# Reshaping a minibinder for ribosomal protein S13

The starting design is a 78-residue minibinder whose three helices and a loop meet a mostly helical face of ribosomal protein S13 from Endopterygota.

Target sequence: MKAMGLAPDLPEDLYYLIKKAVAMRKHLERNRKDKDSKFRLMLVESRIHRLTRYYKTKSVLPPNWKYESSTASALVA

Starting binder: PSETERTIREFILNRIAALKENLGDEDAKEEVRELYDGAVRVYGGEDAPPPEPDSDPEFDRLFARVFKPLAREFLAEQ

The two are predicted to dock like this:
């Protein structure tokens, strides 16, 4: 059972982008030669980075908060 | 050189550095080459496919414009 409640910890738009990145990464595990999706994943992760910086300046996220692709599935499961 | 462009450049350079550290130079170049090929297919042709419905096309175009020369520079290194 994967009932993870992170609503007070992550803004909705950031949560959605992370969820999208996790799904795209799972797709690439099955489709390793999909170079278009590799680049598109990098775009999504760049948007996560930009939004993370924005929320850090607004003190919505801690200044040491970091998106990590290896552990991102735990944030959105 | 906008603040958004500087943020994109920083992200790309940090990503390339992480690839080098985690994979070694040869494997990092292979990964960057695949990313470059993807960027050219998506944002290099005149008949590029439409962007995904929930994308930010202005940001994505700027990203590709910054990414392609940085990738070329890395791929040209010894």
């Amino acid at each position: 059972m994967k009932a993870m409640g992170l609503a007070p910890d992550l803004p909705e738009d950031l949560y959605y982008l992370i969820k999208k990145a996790v799904a795209m990464r799972k797709h690439l595990e099955r489709n390793r030669k999909d170079k278009d999706s590799k680049f598109r994943l990098m775009l999504v992760e760049s948007r996560i980075h930009r939004l993370t910086r924005y929320y850090k300046t607004k003190s919505v996220l801690p200044p040491n908060w970091k998106y990590e692709s290896s552990t991102a599935s735990a944030l959105v499961a | 050189p906008s603040e958004t462009e500087r943020t994109i450049r920083e992200f790309i350079l940090n990503r390339i550095a992480a690839l080098k550290e985690n994979l070694g130079d040869e494997d990092a170049k292979e990964e960057v080459r695949e990313l470059y090929d993807g960027a050219v297919r998506v944002y290099g042709g005149e008949d590029a496919p439409p962007p995904e419905p929930d994308s930010d096309p202005e940001f994505d175009r700027l990203f590709a414009r910054v990414f392609k020369p940085l990738a070329r520079e890395f791929l040209a290194e010894q």

Binder side chains, including Phe11, Leu35, Phe63 and Phe67, gather around the target's hydrophobic Phe39, Met42 and Leu43, with salt bridges around the rim. None of these binders has been made or tested, so all structures and outcomes are computed.

Each candidate applies swaps to the incumbent, the best design so far, and is discarded unless it improves on it. Residues belong to the binder unless marked as the target's.

## p.Glu34Tyr/p.Leu35Asn

Q: In helix 2, Glu34 touches target Lys35 and pairs with Lys38, while Leu35 meets target Lys38 and Met42. How do tyrosine and asparagine fare?

A: The modelled interface deteriorates sharply. Tyr34 touches both lysines without a salt bridge, Asn35 keeps only target Met42, and Phe11 loses that methionine. Polar asparagine may suit this greasy spot poorly, though the swaps are confounded.

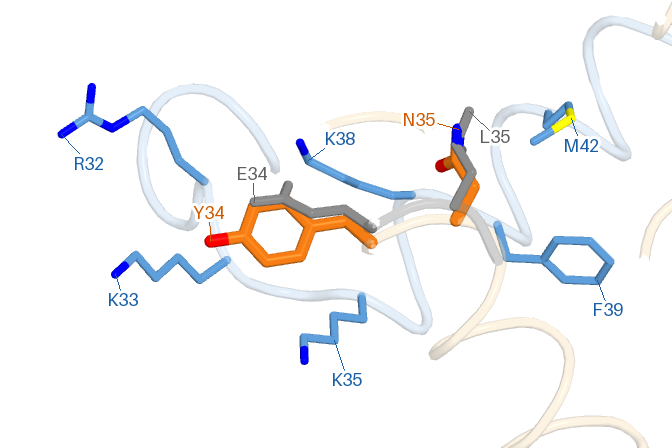
The p.Glu34Tyr/p.Leu35Asn site near target Lys35, Lys38 and Met42, with old side chains gray, new ones orange and target residues blue. Here and below, any dashes link polar atoms that lie close in one sampled model; the discussion ignores those that don't recur across predictions.

## p.Phe11Val/p.Arg15His

Q: In helix 1, Phe11 spans target Met42, Glu45, Ser46 and His49; Arg15 touches Met42 and pairs with Glu45. What do valine and histidine do?

A: They are predicted to diminish binding greatly. Val11 reaches only target Ser46 and His49, and His15 keeps Met42 without the salt bridge. Lost bulk, lost charge or both could be responsible.

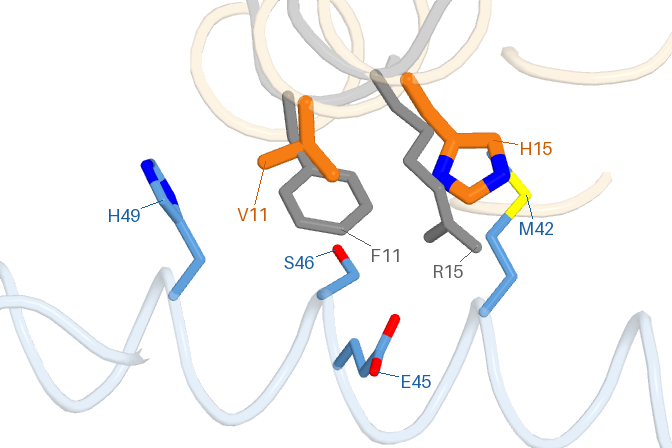
The p.Phe11Val/p.Arg15His site with target Met42, Glu45, Ser46 and His49.

## p.Phe11Tyr/p.Glu52Phe

Q: What if that same Phe11 becomes tyrosine, while loop residue Glu52, paired with target Lys20 and Arg40, becomes phenylalanine?

A: Predicted binding is about unchanged. Tyr11 retains target Ser46 and His49, and Phe52 rests against Arg40. The loop's salt bridges disappear, as do helix 1's links to target Arg53, so contacts alone don't explain the tolerance.

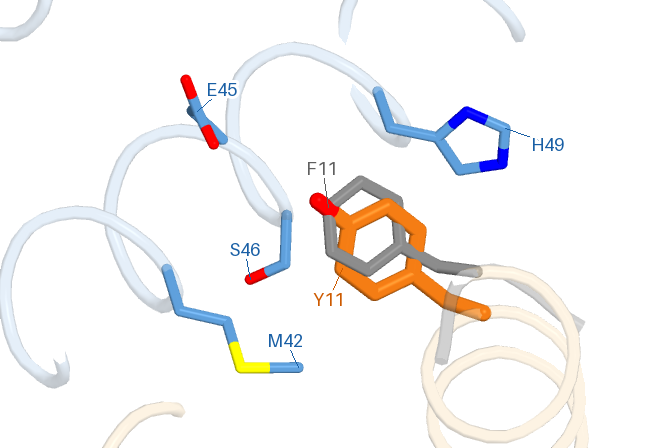
The p.Phe11Tyr swap beside target Met42, Glu45, Ser46 and His49.

## p.Val42Leu

Q: Val42 in helix 2 touches target Asp36 and Arg40. What does a longer side chain bring?

A: The swap is computed to be favorable, and this candidate becomes the incumbent. Leu42 keeps those neighbors and reaches target Phe39. The added hydrophobic contact plausibly outweighs Asp54's lost salt bridge to target Lys20.

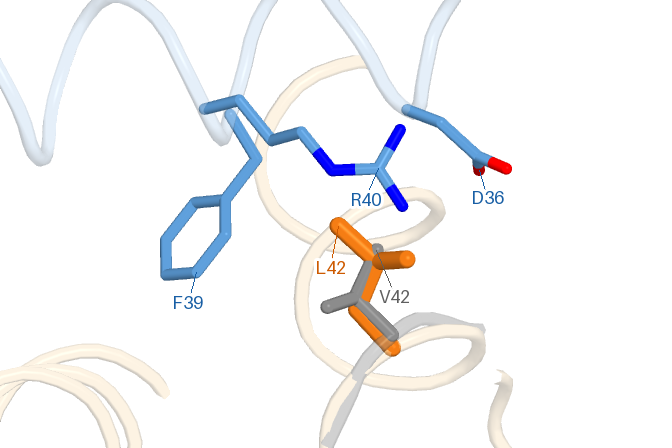
The p.Val42Leu swap with target Asp36, Phe39 and Arg40.

## p.Leu35Ala/p.Asp37Ile

Q: In helix 2, Leu35 lies against target Lys38 and Met42, and Asp37 pairs with target Lys35. What follows from alanine and isoleucine?

A: This candidate is far less likely to bind, by the model, and cannot be placed reliably. Removing hydrophobic bulk or a charge partner could each contribute.

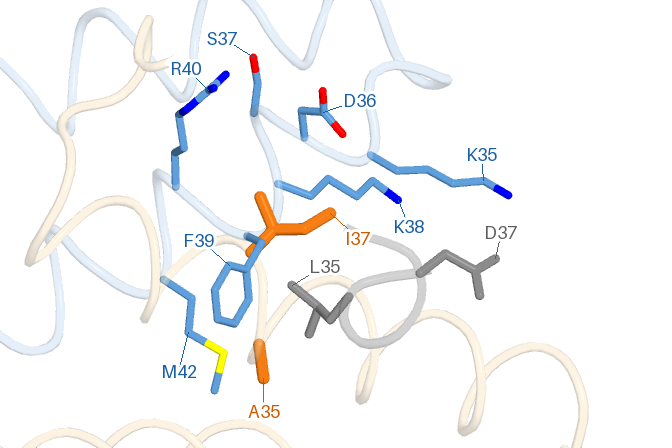
The p.Leu35Ala/p.Asp37Ile variant overlaid on the earlier pose, near target Lys35, Lys38 and Met42.

## p.Leu35Ala

Q: What if only Leu35, the neighbor of target Lys38 and Met42, becomes alanine?

A: The swap is computed to be strongly unfavorable, again with an uncertain placement. It suffices without the change at 37, probably because a methyl group cannot fill leucine's space.

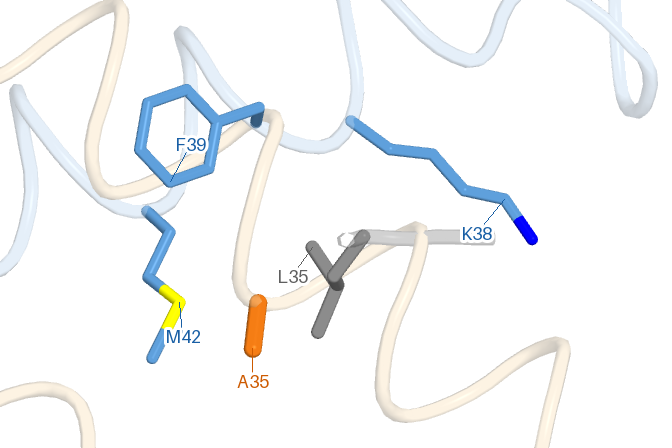
The p.Leu35Ala variant overlaid on the earlier pose, with target Lys38, Phe39 and Met42.

## p.Arg15Thr/p.Asp54Ile

Q: Arg15 touches target Met42 and pairs with Glu45; the loop's Asp54 hydrogen-bonds to target Tyr16 and, through backbone, Arg47. How do threonine and isoleucine compare?

A: They are predicted to diminish binding severely, leaving no trustworthy arrangement. Both remove charged side chains with polar partners, and either might be the cause.

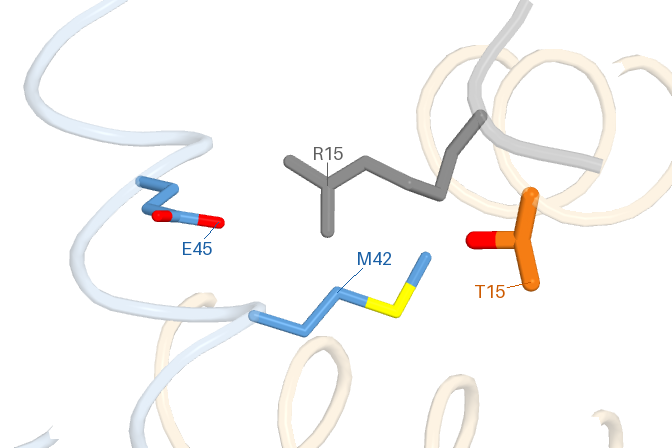
The p.Arg15Thr swap overlaid on the earlier pose, with target Met42 and Glu45.

## p.Phe67Leu

Q: Phe67 in helix 3 covers target Phe39 and Met42. What happens with leucine?

A: The modelled interface deteriorates. Leu67 keeps only target Phe39, while Leu42, Tyr43 and Phe59 lose contacts too. The broad ring may help seat the surrounding cluster.

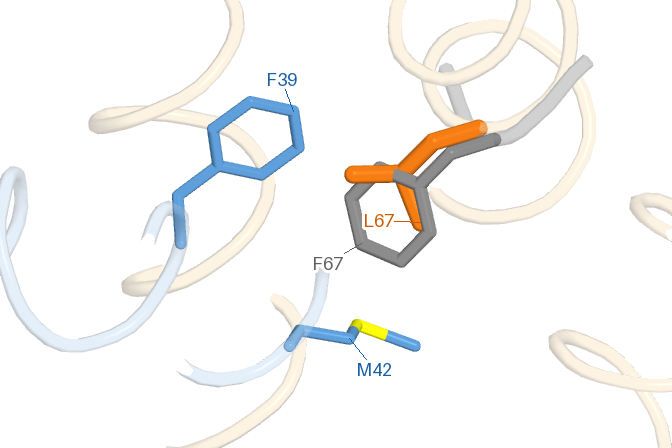
The p.Phe67Leu swap with target Phe39 and Met42.

## p.Phe11Arg/p.Tyr43Leu

Q: Phe11 spans target Met42, Glu45, Ser46 and His49, and Tyr43 in helix 2 meets target Phe39 and Leu43. What comes of arginine and leucine?

A: By the model, this candidate is much less likely to bind. Arg11 touches only target His49, Leu43 makes no lasting contact, and Leu42 loses target Asp36 and Arg40. Either missing ring could matter.

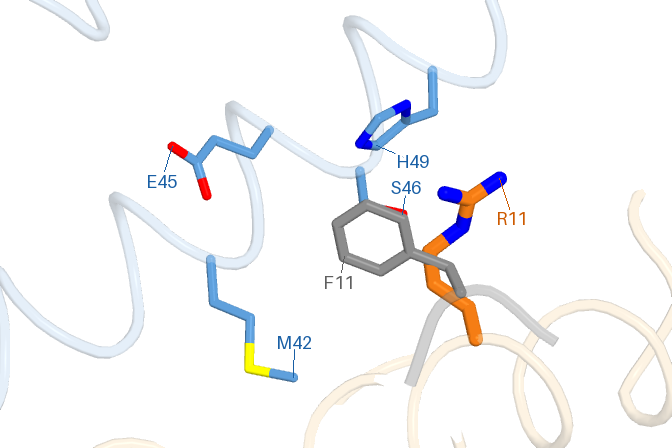
The p.Phe11Arg swap beside target Met42, Glu45, Ser46 and His49.

## p.Glu3Asp

Q: Glu3 in helix 1 originally paired with target Arg53 but has no persistent partner in the incumbent. What does shortening it do?

A: The computed effect is neutral. Asp3 is equally unengaged, which likely explains the indifference, although Glu34 loses some packing with target Lys38.

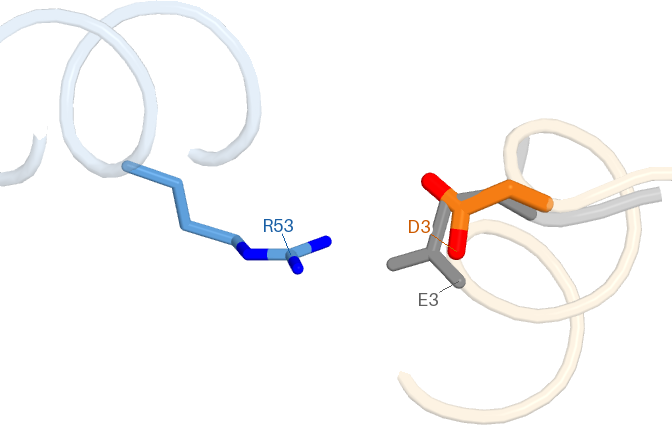
The p.Glu3Asp swap and target Arg53.

## p.Leu35Ala/p.Leu42Ala

Q: Leu35 meets target Lys38 and Met42; Leu42 meets target Asp36, Phe39 and Arg40. What if both become alanine?

A: The pair is computed to be highly unfavorable, with no dependable binding position. Since p.Leu35Ala does this alone, we learn little about position 42.

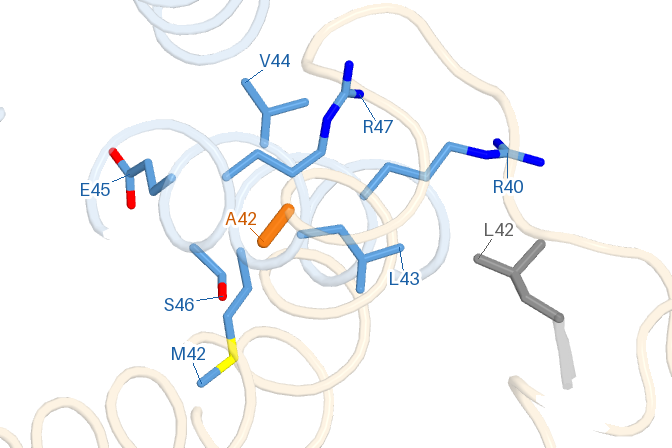
The p.Leu42Ala swap overlaid on the earlier pose, with target Arg40, Met42 and Leu43.

## p.Arg41Met/p.Glu52Met

Q: Arg41 in helix 2 pairs with target Asp36, and Glu52 with target Arg40. How do methionines fare?

A: The modelled interface deteriorates badly. Neither methionine holds onto the target, and Thr7, Glu34 and Tyr43 lose contacts. The earlier tolerance of Phe52 casts suspicion on position 41, without proving it.

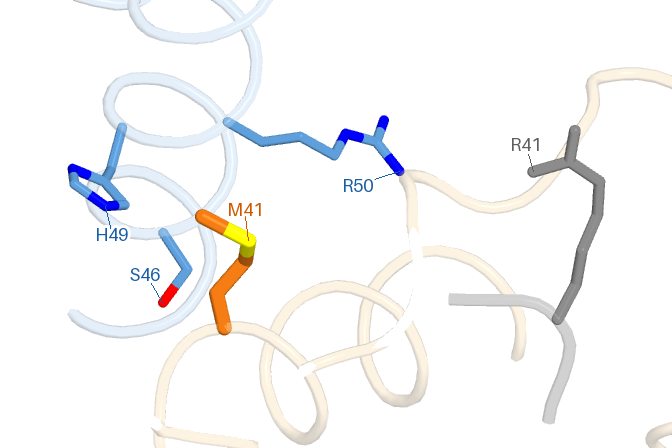
The p.Arg41Met swap, with the old binder overlaid on the new pose, near target Ser46, His49 and Arg50.

## p.Glu34Ala

Q: Glu34 touches target Lys35 and forms a salt bridge with Lys38. What does alanine change?

A: Predicted binding holds about level. Ala34 still touches both lysines, so the salt bridge seems dispensable, perhaps because Glu31 offers target Lys38 another partner.

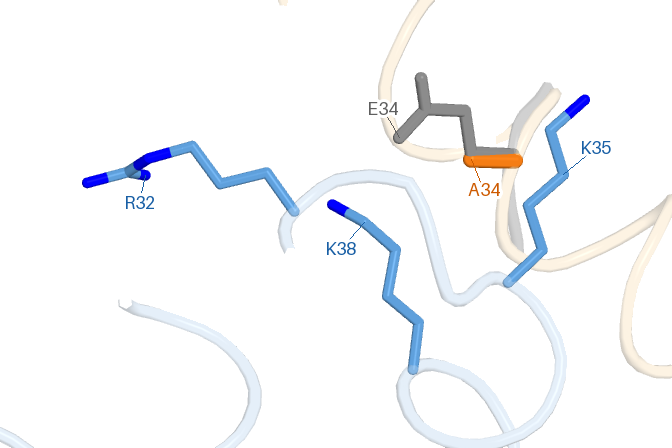
The p.Glu34Ala swap with target Arg32, Lys35 and Lys38.

## p.Phe67Ile

Q: How does isoleucine compare with Phe67 against target Phe39 and Met42?

A: It is predicted to diminish binding drastically, and the placement becomes doubtful. Like leucine, it lacks the flat ring, and branching near the backbone may fit this helical site worse still.

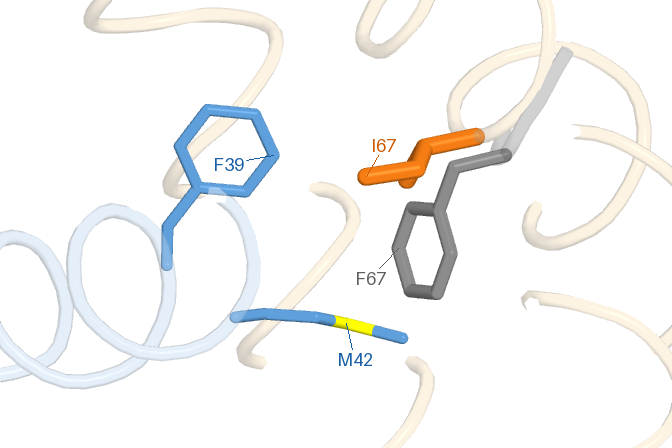
The p.Phe67Ile swap with target Phe39 and Met42.

## p.Thr7Phe/p.Phe59Tyr

Q: Thr7 in helix 1 hydrogen-bonds to target Arg53, and Phe59 in helix 3 lies along target Ser46, Arg47 and Arg50. What do phenylalanine and tyrosine bring?

A: Together they are predicted to boost binding, and both join Leu42 in the new incumbent. Phe7 nestles against target His49, Arg50 and Arg53, while Tyr59 keeps Arg47 and hydrogen-bonds to Ser46. Glu10 and Glu34 gain salt bridges to target Arg53 and Lys33, respectively. Rings often sit well against arginines, but neither swap can claim the credit alone.

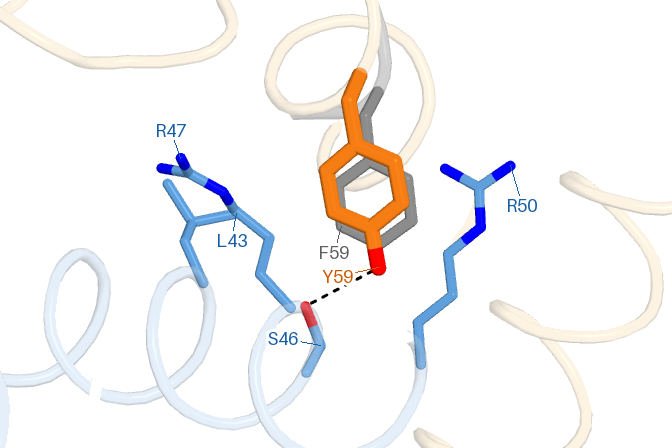
The p.Phe59Tyr swap with target Leu43, Ser46, Arg47 and Arg50.

## p.Ala18Ser/p.Pro69Ala

Q: Ala18 in helix 1 and Pro69 in helix 3 have no regular target partners. What do serine and alanine do?

A: The modelled interface is about as good as before. Both stay clear of the target, probably explaining the tie despite some reshuffled contacts elsewhere.

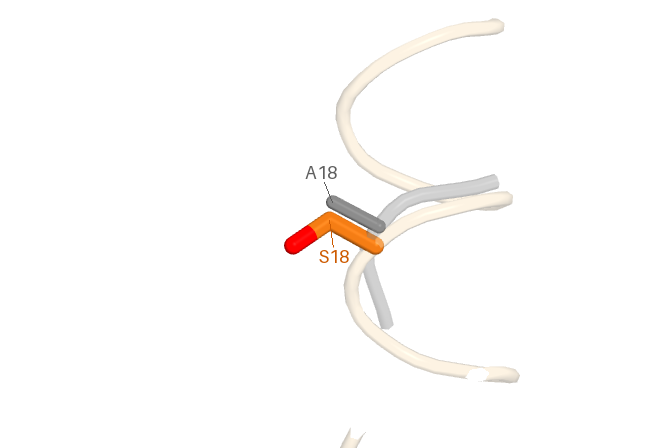
The p.Ala18Ser swap, with no target residue close enough to draw.

## p.Glu34Tyr

Q: Glu34 now pairs with target Lys33 and Lys38 and touches Lys35. How does tyrosine fare by itself?

A: The swap is computed to be roughly neutral. Tyr34 rests against those lysines without salt bridges. Although the background differs, this points to p.Leu35Asn as the first candidate's likelier problem.

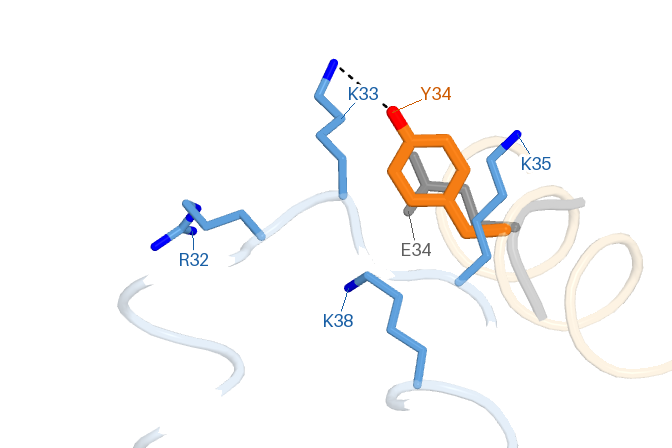
The p.Glu34Tyr swap with target Arg32, Lys33, Lys35 and Lys38.

## The resulting design

The best design carries p.Thr7Phe/p.Val42Leu/p.Phe59Tyr. It has a confidently modelled interface and is far more likely to bind than the start, by the model.

Final binder: PSETERFIREFILNRIAALKENLGDEDAKEEVRELYDGAVRLYGGEDAPPPEPDSDPEYDRLFARVFKPLAREFLAEQ

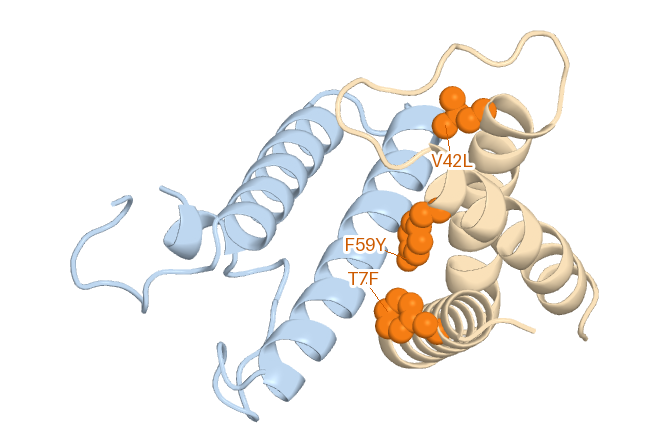
The final complex, with the target pale blue, the binder pale orange and changed side chains as orange spheres.

## What this target wants

The predictions favor generous hydrophobic coverage of target Phe39 and Met42. Single swaps support leucine at binder positions 35 and 42 and phenylalanine at 67. Phe63 also sits centrally, though it was never varied.

Paired swaps suggest keeping rings at 11 and 43, and using Phe7 with Tyr59 along the target's stretch from Ser46 to Arg53. They also tentatively support Arg15 opposite target Glu45, Arg41 opposite target Asp36, and Asp54 near target Tyr16. Positions 3, 18, 34 and 69 tolerate the changes tried, so not every rim salt bridge appears necessary.

Above all, the predictions argue against shrinking Leu35 or trading Phe67's ring for a branched aliphatic side chain.